# Tuning a nanobody against Arabidopsis OGG1

The surface this nanobody covers is largely polar and rich in positive charge. Helices present lysines and arginines, while the loops between them offer a run of three asparagines and a pair of glycines. It belongs to OGG1, a DNA repair N-glycosylase/DNA lyase from Arabidopsis thaliana.

Target sequence: MKRPRPTSQPSISSTVKPPLSPPVTPILKQKLHRTGTPKWFPLKLTHTELTLPLTFPTGQTFRWKKTGAIQYSGTIGPHLVSLRQRPGDDAVSYCVHCSTSPKSAELALLDFLNAEISLAELWSDFSKKDPRFGELARHLRGARVLRQDPLECLIQFLCSSNNNIARITKMVDFVSSLGLHLGDIDGFEFHQFPSLDRLSRVSEEEFRKAGFGYRAKYITGTVNALQAKPGGGNEWLLSLRKVELQEAVAALCTLPGVGPKVAACIALFSLDQHSAIPVDTHVWQIATNYLLPDLAGAKLTPKLHGRVAEAFVSKYGEYAGWAQTLLFIAELPAQKTLLQSFSQPINKLDESAEVNETSCDTLKP

Starting nanobody: QVQLVESGGGLVQPGGSLRLSCAASGFTFSSYEMTWVRQAPGKGPEWIALITTAGDTMYDDSTEGRFTISRDNAKNTLYLQMTSLKPEDTALYYCARQDQHEWADWESFDVRGPGTQVTVSS

Backbone model:
Amino acid sequence: MKRPRPTSQPSISSTVKPPLSPPVTPILKQKLHRTGTPKWFPLKLTHTELTLPLTFPTGQTFRWKKTGAIQYSGTIGPHLVSLRQRPGDDAVSYCVHCSTSPKSAELALLDFLNAEISLAELWSDFSKKDPRFGELARHLRGARVLRQDPLECLIQFLCSSNNNIARITKMVDFVSSLGLHLGDIDGFEFHQFPSLDRLSRVSEEEFRKAGFGYRAKYITGTVNALQAKPGGGNEWLLSLRKVELQEAVAALCTLPGVGPKVAACIALFSLDQHSAIPVDTHVWQIATNYLLPDLAGAKLTPKLHGRVAEAFVSKYGEYAGWAQTLLFIAELPAQKTLLQSFSQPINKLDESAEVNETSCDTLKP
Amino acid sequence: QVQLVESGGGLVQPGGSLRLSCAASGFTFSSYEMTWVRQAPGKGPEWIALITTAGDTMYDDSTEGRFTISRDNAKNTLYLQMTSLKPEDTALYYCARQDQHEWADWESFDVRGPGTQVTVSS
Repeated sequence: MKRPRPTSQPSISSTVKPPLSPPVTPILKQKLHRTGTPKWFPLKLTHTELTLPLTFPTGQTFRWKKTGAIQYSGTIGPHLVSLRQRPGDDAVSYCVHCSTSPKSAELALLDFLNAEISLAELWSDFSKKDPRFGELARHLRGARVLRQDPLECLIQFLCSSNNNIARITKMVDFVSSLGLHLGDIDGFEFHQFPSLDRLSRVSEEEFRKAGFGYRAKYITGTVNALQAKPGGGNEWLLSLRKVELQEAVAALCTLPGVGPKVAACIALFSLDQHSAIPVDTHVWQIATNYLLPDLAGAKLTPKLHGRVAEAFVSKYGEYAGWAQTLLFIAELPAQKTLLQSFSQPINKLDESAEVNETSCDTLKP
Repeated sequence: QVQLVESGGGLVQPGGSLRLSCAASGFTFSSYEMTWVRQAPGKGPEWIALITTAGDTMYDDSTEGRFTISRDNAKNTLYLQMTSLKPEDTALYYCARQDQHEWADWESFDVRGPGTQVTVSS
């Protein structure tokens, strides 16, 4: 059974909020070009700067799909792209399936990848500050932090509360289906993420029926709060890239469903706040094992979130969120198995084996 | 003390049916979203179905149309009705309670049962 197209929802699509929807038809829409036989081009990012399995299926985004043995696909604004990483190639390759233009798709892709930030330079700095990081990073190169659209990131992480990756992915797929269909790859549908206006036409009841549970109220409440922002909700979110981290987090926490961890995720993955630390139970265990051993065995509380974040920033500096992201990835089951095969244990890796089997929300149903 | 105990597993031929039950005690069952998860030998855990407090459901694509999750809040019991079983469905099946942290944090399941074995073979 096919999903309904956004324009084919007949019964209640706009009647709930008529004063928020202007009655006029848009004059022009930007033209999209679709490619049936994609051509592959190299990115100027080596395998040490970008490794796809260490970047995409790691819980920072839920909108990218593995669409082949060495291929990942996703959307960035109106652009549908695939990335692949052939064994032996120095650089990652990309292709464009749908875009406003091939050049704008390439620019959007490089921006999305944070391509101007050198992992080699960051890894060198972190390794000087922590030799354990250096040993770990030798085996886990190319774990990048993405630069996502703030609205898209916010809605994805509202879905993440008390949840597992499989359910989050289905919820995010539902939200994505509200946007313009851009194409299908490997049996997956890809959509441009819906606008704030489009999101405002979905009721709490509709989200609940789609299986969102109590998160439905957070999404509709947050969409309403953003629509009420002077100058517009997207502009308000983008403005948080230009303020200090604590101000950005405080502003985000005024939104329904956004607590300290979700705010830190949005800040790190979409707002250029490279020192933000999304503190969850995995990061708590990393912190108590590596940085705050006096708190081993204690329970994570709201008061302790700040102490964990401060410890990471004190250790790794202004890009501490990138360091924390690698340490988090190292604790995922797939990566932990790989690291053990090198017979060079990181002091905390053996102690966290039970954590990998039981602790990751995305891997622990 | 919070407990979940699964039952109803067994050996069944391909195409067969089973109904799993999960008895919950020690907490207010009706206040929690509940899930079924399975783990096949040599594989990681795989989420398969969820039911909300309001009774709305969500399924993994591999089981949608064949499995039905339900709950009886009066009996504190979660169910999984499985039909059209395939050898690929052979696994240890757990029920699990979703954690309800008061913050909107990323969290893991906080309680699961020991599981019940389902084996589908001809």

Every structure and binding outcome here is computed, not measured. Residues are numbered sequentially along each chain, without an antibody numbering scheme. All mutations are in the nanobody, and each mutant is compared with the parent, the best design up to that point.

## Glu107→Asn

Glu107 sits in CDR3, the third binding loop. Its contacts are unknown, because the starting design cannot be placed reliably on OGG1. Think of Glu107→Asn as a probable downgrade to predicted binding. Removing the charge leaves the placement uncertain, so no contacts explain the result. Glu107 stays.

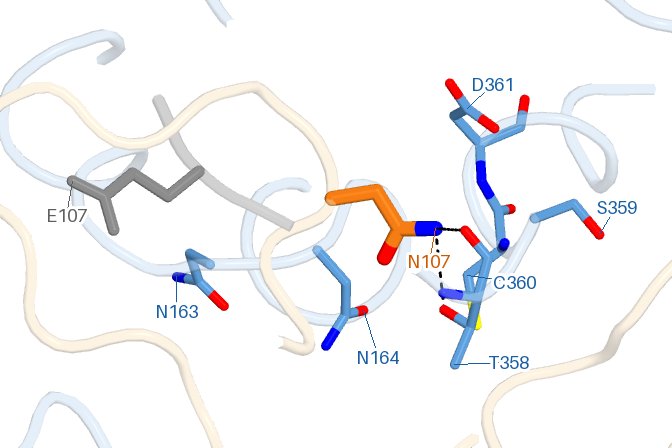
Glu107→Asn near target Asn163, Asn164 and Thr358 to Asp361, with the old side chain gray, the new one orange and target residues blue. The close-ups each come from a single predicted structure, whose polar contacts are dashed; some don't hold up in repeat predictions, and the text doesn't count them.

## Leu50→Lys

Leu50, in CDR2, likewise has no dependable contacts. If lysine is introduced here, the predicted verdict for binding is impairment. The nanobody still finds no convincing position. An added positive charge may be unwelcome on so basic a surface, and the parent is unchanged.

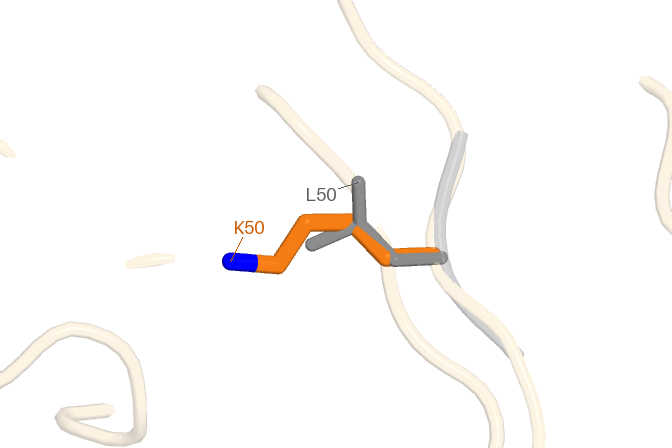
Leu50→Lys, with no target residue near enough to be drawn.

## Leu50→Thr

The same leucine now becomes threonine, which is smaller and carries a hydroxyl. The modelled grip of this mutant on the target tightens dramatically. The nanobody takes up a well-defined position, with Thr50 against target Arg167. A short, uncharged side chain plausibly accommodates that arginine where leucine crowds it and lysine repels it. This mutant becomes the parent.

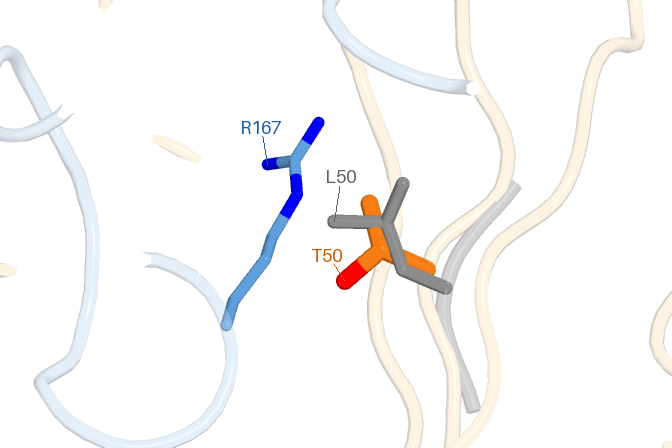
Leu50→Thr beside target Arg167.

## Asp56→Trp

Asp56 in CDR2 lies against target Arg208 and Lys209, forming a salt bridge with the lysine. With tryptophan in its place, the binder's hold is expected to loosen.

Trp56 still meets both residues and reaches target Pro6, but it cannot form the salt bridge. The nanobody also shifts, taking its Thr52 off target Gly213. Lost charge and added bulk may both contribute, and Asp56 stays.

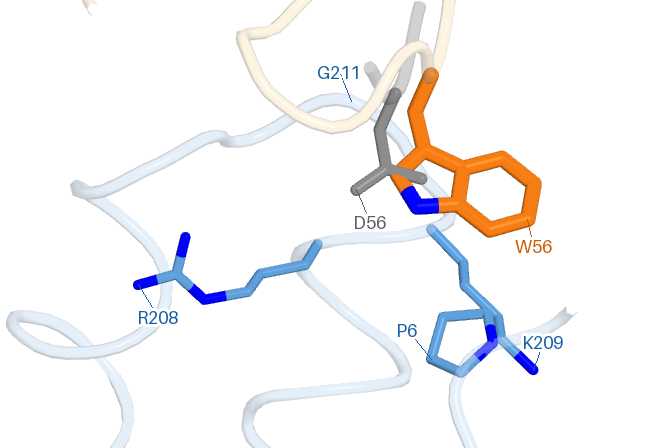
Asp56→Trp with target Pro6, Arg208, Lys209 and Gly211.

## Ser108→Lys

Ser108 in CDR3 has no consistent partner on the target. Think of Ser108→Lys as roughly neutral for predicted binding. The lysine reaches target His282, and the repositioned nanobody gains other contacts, including a backbone hydrogen bond from its Trp103 to target Thr281. New contacts evidently need not bring a net benefit, and the mutation is not kept.

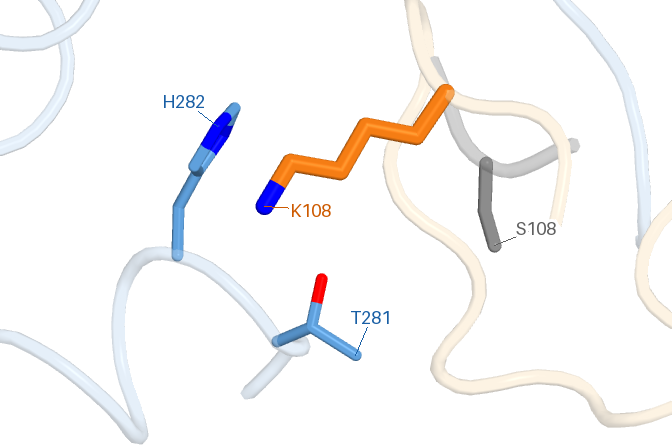
Ser108→Lys near target Thr281 and His282.

## Ser108→Pro

Proline is next to replace the unengaged serine. If it is introduced, the computed verdict for binding is improvement. The nanobody adjusts its position, and Pro108 nestles against target Asn162, Asn163 and Asn164. Its compact ring probably fits this loop well and may also steady CDR3. Pro108 joins Thr50 in the parent.

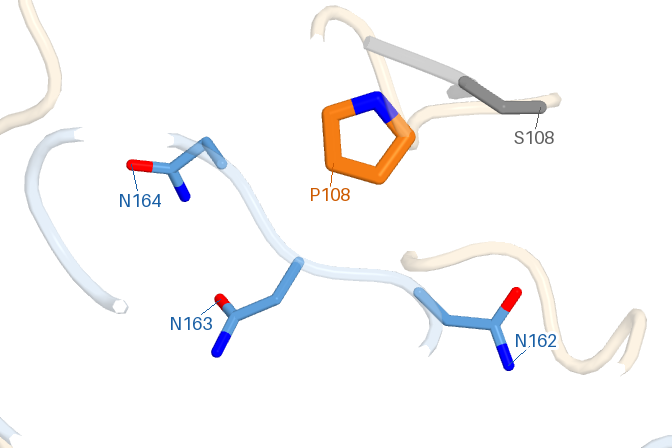
Ser108→Pro with target Asn162, Asn163 and Asn164.

## Ala104→Asp and Pro108→Arg

In CDR3, Ala104 only grazes target Asn162 and Asp280, while Pro108 rests on the asparagine loop. Think of this pair of mutations as a downgrade to modelled binding.

In a shifted complex, Asp104 hydrogen-bonds to target His305 and the backbone of Lys261, but Arg108 leaves the asparagines and merely brushes target Thr281. Losing that packing may outweigh the new bonds, although the two effects cannot be separated. Neither mutation is kept.

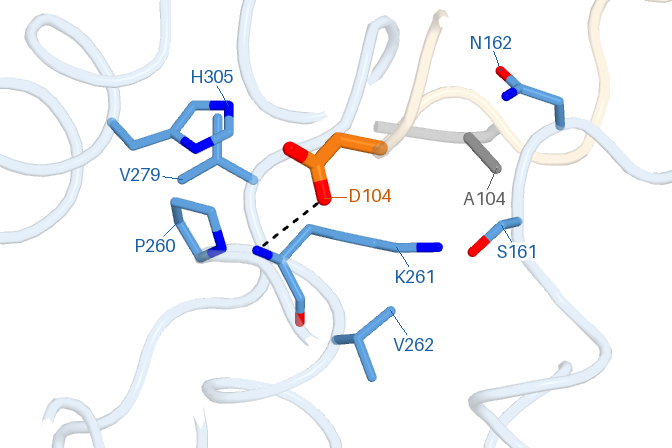
Ala104→Asp among target residues including Asn162, Lys261 and His305.

## Asp99→Thr and Ala104→Ser

Both of these CDR3 residues make glancing contact with target Asn162, and Ala104 also skims Asp280. If threonine and serine are introduced together, binding is predicted to improve.

The nanobody moves, and Thr99 settles against Asn162, while Ser104 lightly touches target Lys261. Closer packing on the asparagine loop is one possible reason, but neither mutation can take the credit alone. Both enter the parent.

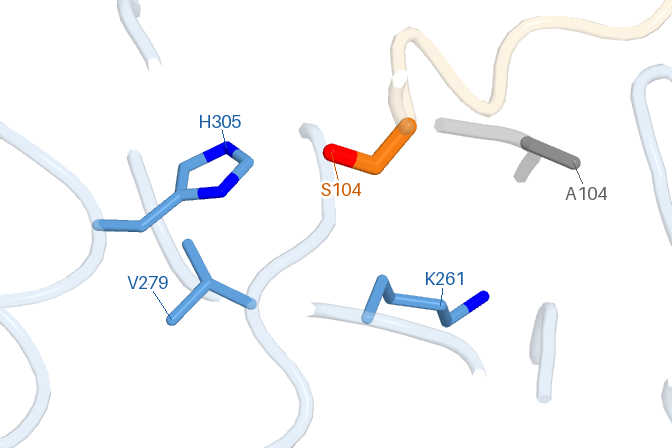
Ala104→Ser near target Lys261, Val279 and His305.

## Thr52→Asn

Thr52 in CDR2 sits against target Gly211 and Gly213. The predicted grip of the Thr52→Asn mutant loosens sharply, and the nanobody can no longer be placed with confidence. Glycines let a partner come right up to the backbone, so shape probably matters here, and asparagine's longer, more polar side chain may not fit. Thr52 stays.

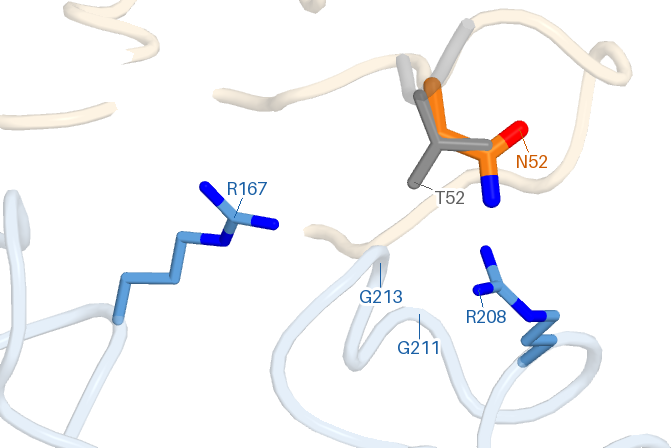
Thr52→Asn with target Arg167, Arg208, Gly211 and Gly213.

## Glu33→Gln and Asp56→Glu

Glu33 in CDR1 forms salt bridges with target Arg167 and Arg215, and Asp56 lies against Arg208 and Lys209. With both mutations present, the binder's hold is expected to loosen greatly.

No reliable arrangement of the complex remains. Neutral glutamine cannot make those salt bridges, which is a likely cause, though the longer acid at position 56 may share the blame. The parent keeps both original residues.

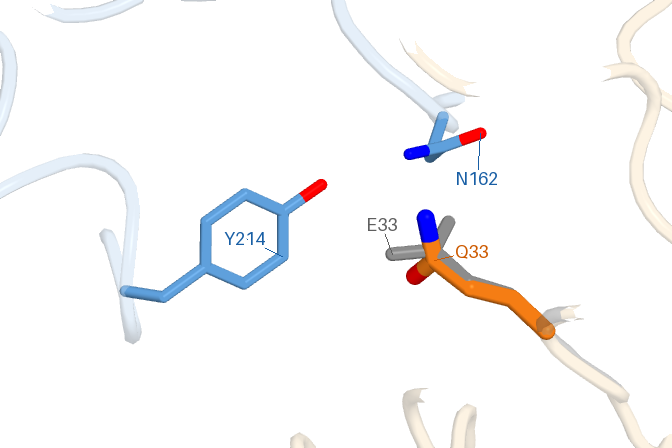
Glu33→Gln near target Asn162 and Tyr214.

## Thr99→Gly and Trp103→Tyr

In CDR3, Thr99 rests on target Asn162, and Trp103 on target Pro260 and Pro302. Think of these two mutations as a slight upgrade to predicted binding.

As the nanobody shifts, Tyr103 keeps Pro302 and trades Pro260 for His305, while Gly99 only just reaches Asn162. A more flexible backbone might help seat the smaller ring, but the contacts do not clearly explain the gain. Both mutations are carried forward.

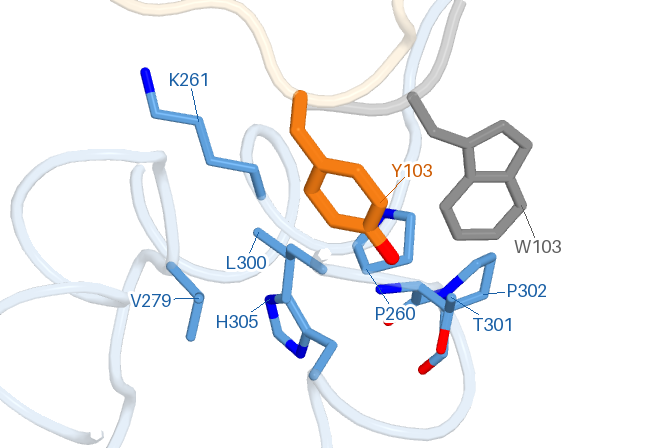
Trp103→Tyr among target residues including Pro260, Pro302 and His305.

## Asp56→Glu

In this parent, Asp56 contacts target Arg208 and forms a salt bridge with Lys209. If glutamate alone is introduced, the modelled verdict for binding is impairment.

Glu56 touches both residues but makes no salt bridge, and the nanobody moves so that its Pro108 leaves target Asn164. The charge is unchanged, so the extra length is the likely problem. Asp56 stays.

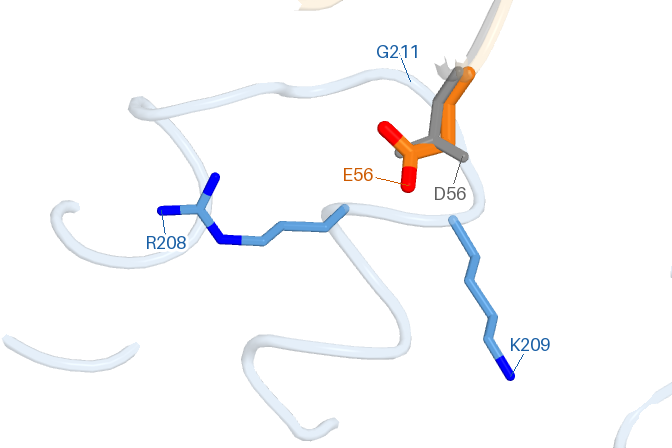
Asp56→Glu with target Arg208, Lys209 and Gly211.

## Thr57→Tyr and Pro108→Ala

Thr57 in CDR2 skims target Ala210 and Gly211, while Pro108 lies against Asn163 and Asn164. The computed grip of this double mutant neither tightens nor loosens appreciably.

Tyr57 remains marginal, and Ala108 keeps both asparagines and adds target Cys360, suggesting that another compact residue can stand in for proline. Elsewhere, some contacts form and others disappear, including the salt bridge from Asp56 to target Lys209, so that bridge alone may not be decisive. The parent is unchanged.

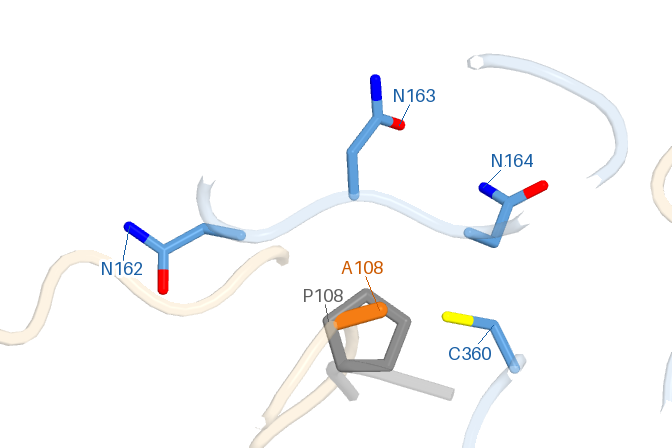
Pro108→Ala with target Asn162, Asn163, Asn164 and Cys360.

## Pro108→His

Here histidine replaces the proline that sits on target Asn163 and Asn164. With His108 present, the binder's hold is predicted to loosen. The histidine lies against target Thr281 and Ser359 instead, and in the shifted complex the nanobody's Phe109 also loses Asn164. Like lysine and arginine, histidine seems too large to settle on the asparagine loop. Pro108 stays.

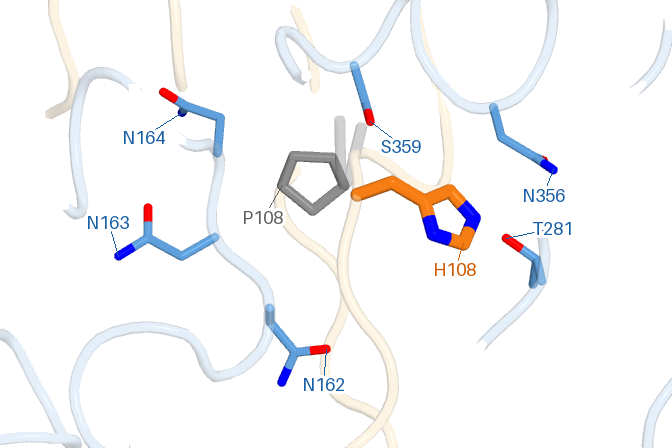
Pro108→His among target residues including Asn163, Asn164, Thr281 and Ser359.

## The resulting design

The best design is the Thr99→Gly, Trp103→Tyr mutant. Relative to the start it carries Leu50→Thr, Asp99→Gly, Trp103→Tyr, Ala104→Ser and Ser108→Pro. Its predicted binding is far better, and its interface is modelled with confidence.

Final nanobody: QVQLVESGGGLVQPGGSLRLSCAASGFTFSSYEMTWVRQAPGKGPEWIATITTAGDTMYDDSTEGRFTISRDNAKNTLYLQMTSLKPEDTALYYCARQGQHEYSDWEPFDVRGPGTQVTVSS

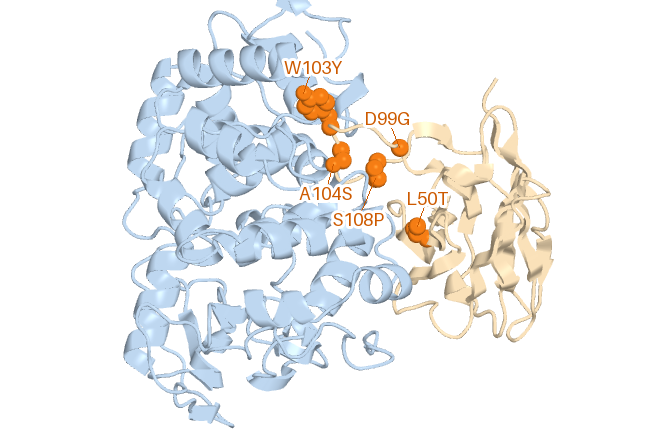
The final complex, with OGG1 pale blue, the nanobody pale orange and side chains that differ from the start as orange spheres.

## What OGG1 wants from a binder

The predictions favor well-placed acids facing the target's basic helices. Binder Glu33 pairs with Arg167 and Arg215, Asp56 with Lys209, and framework Asp61 and Glu64 with Lys170. Binder Trp47 and Met58 add packing around that same Lys170.

They also favor compact side chains where the proteins come close: threonine at position 50 against target Arg167, threonine at 52 against the glycines, and proline, or perhaps alanine, at 108 on the asparagine loop. Binder Gln98 and His101 hydrogen-bond to that loop, and Phe109 leans on it. Other aromatic rings extend the interface, with Tyr103 on target Pro302 and His305, and Trp106 on Phe328 and Leu332.

The predictions argue against leucine or lysine at binder position 50, asparagine at 52, larger residues at 56 and bulky ones at 108. Neutralizing Glu33 also looks risky, though it appears only alongside another mutation. Even on this charged surface, a side chain's size and shape seem to count as much as its charge.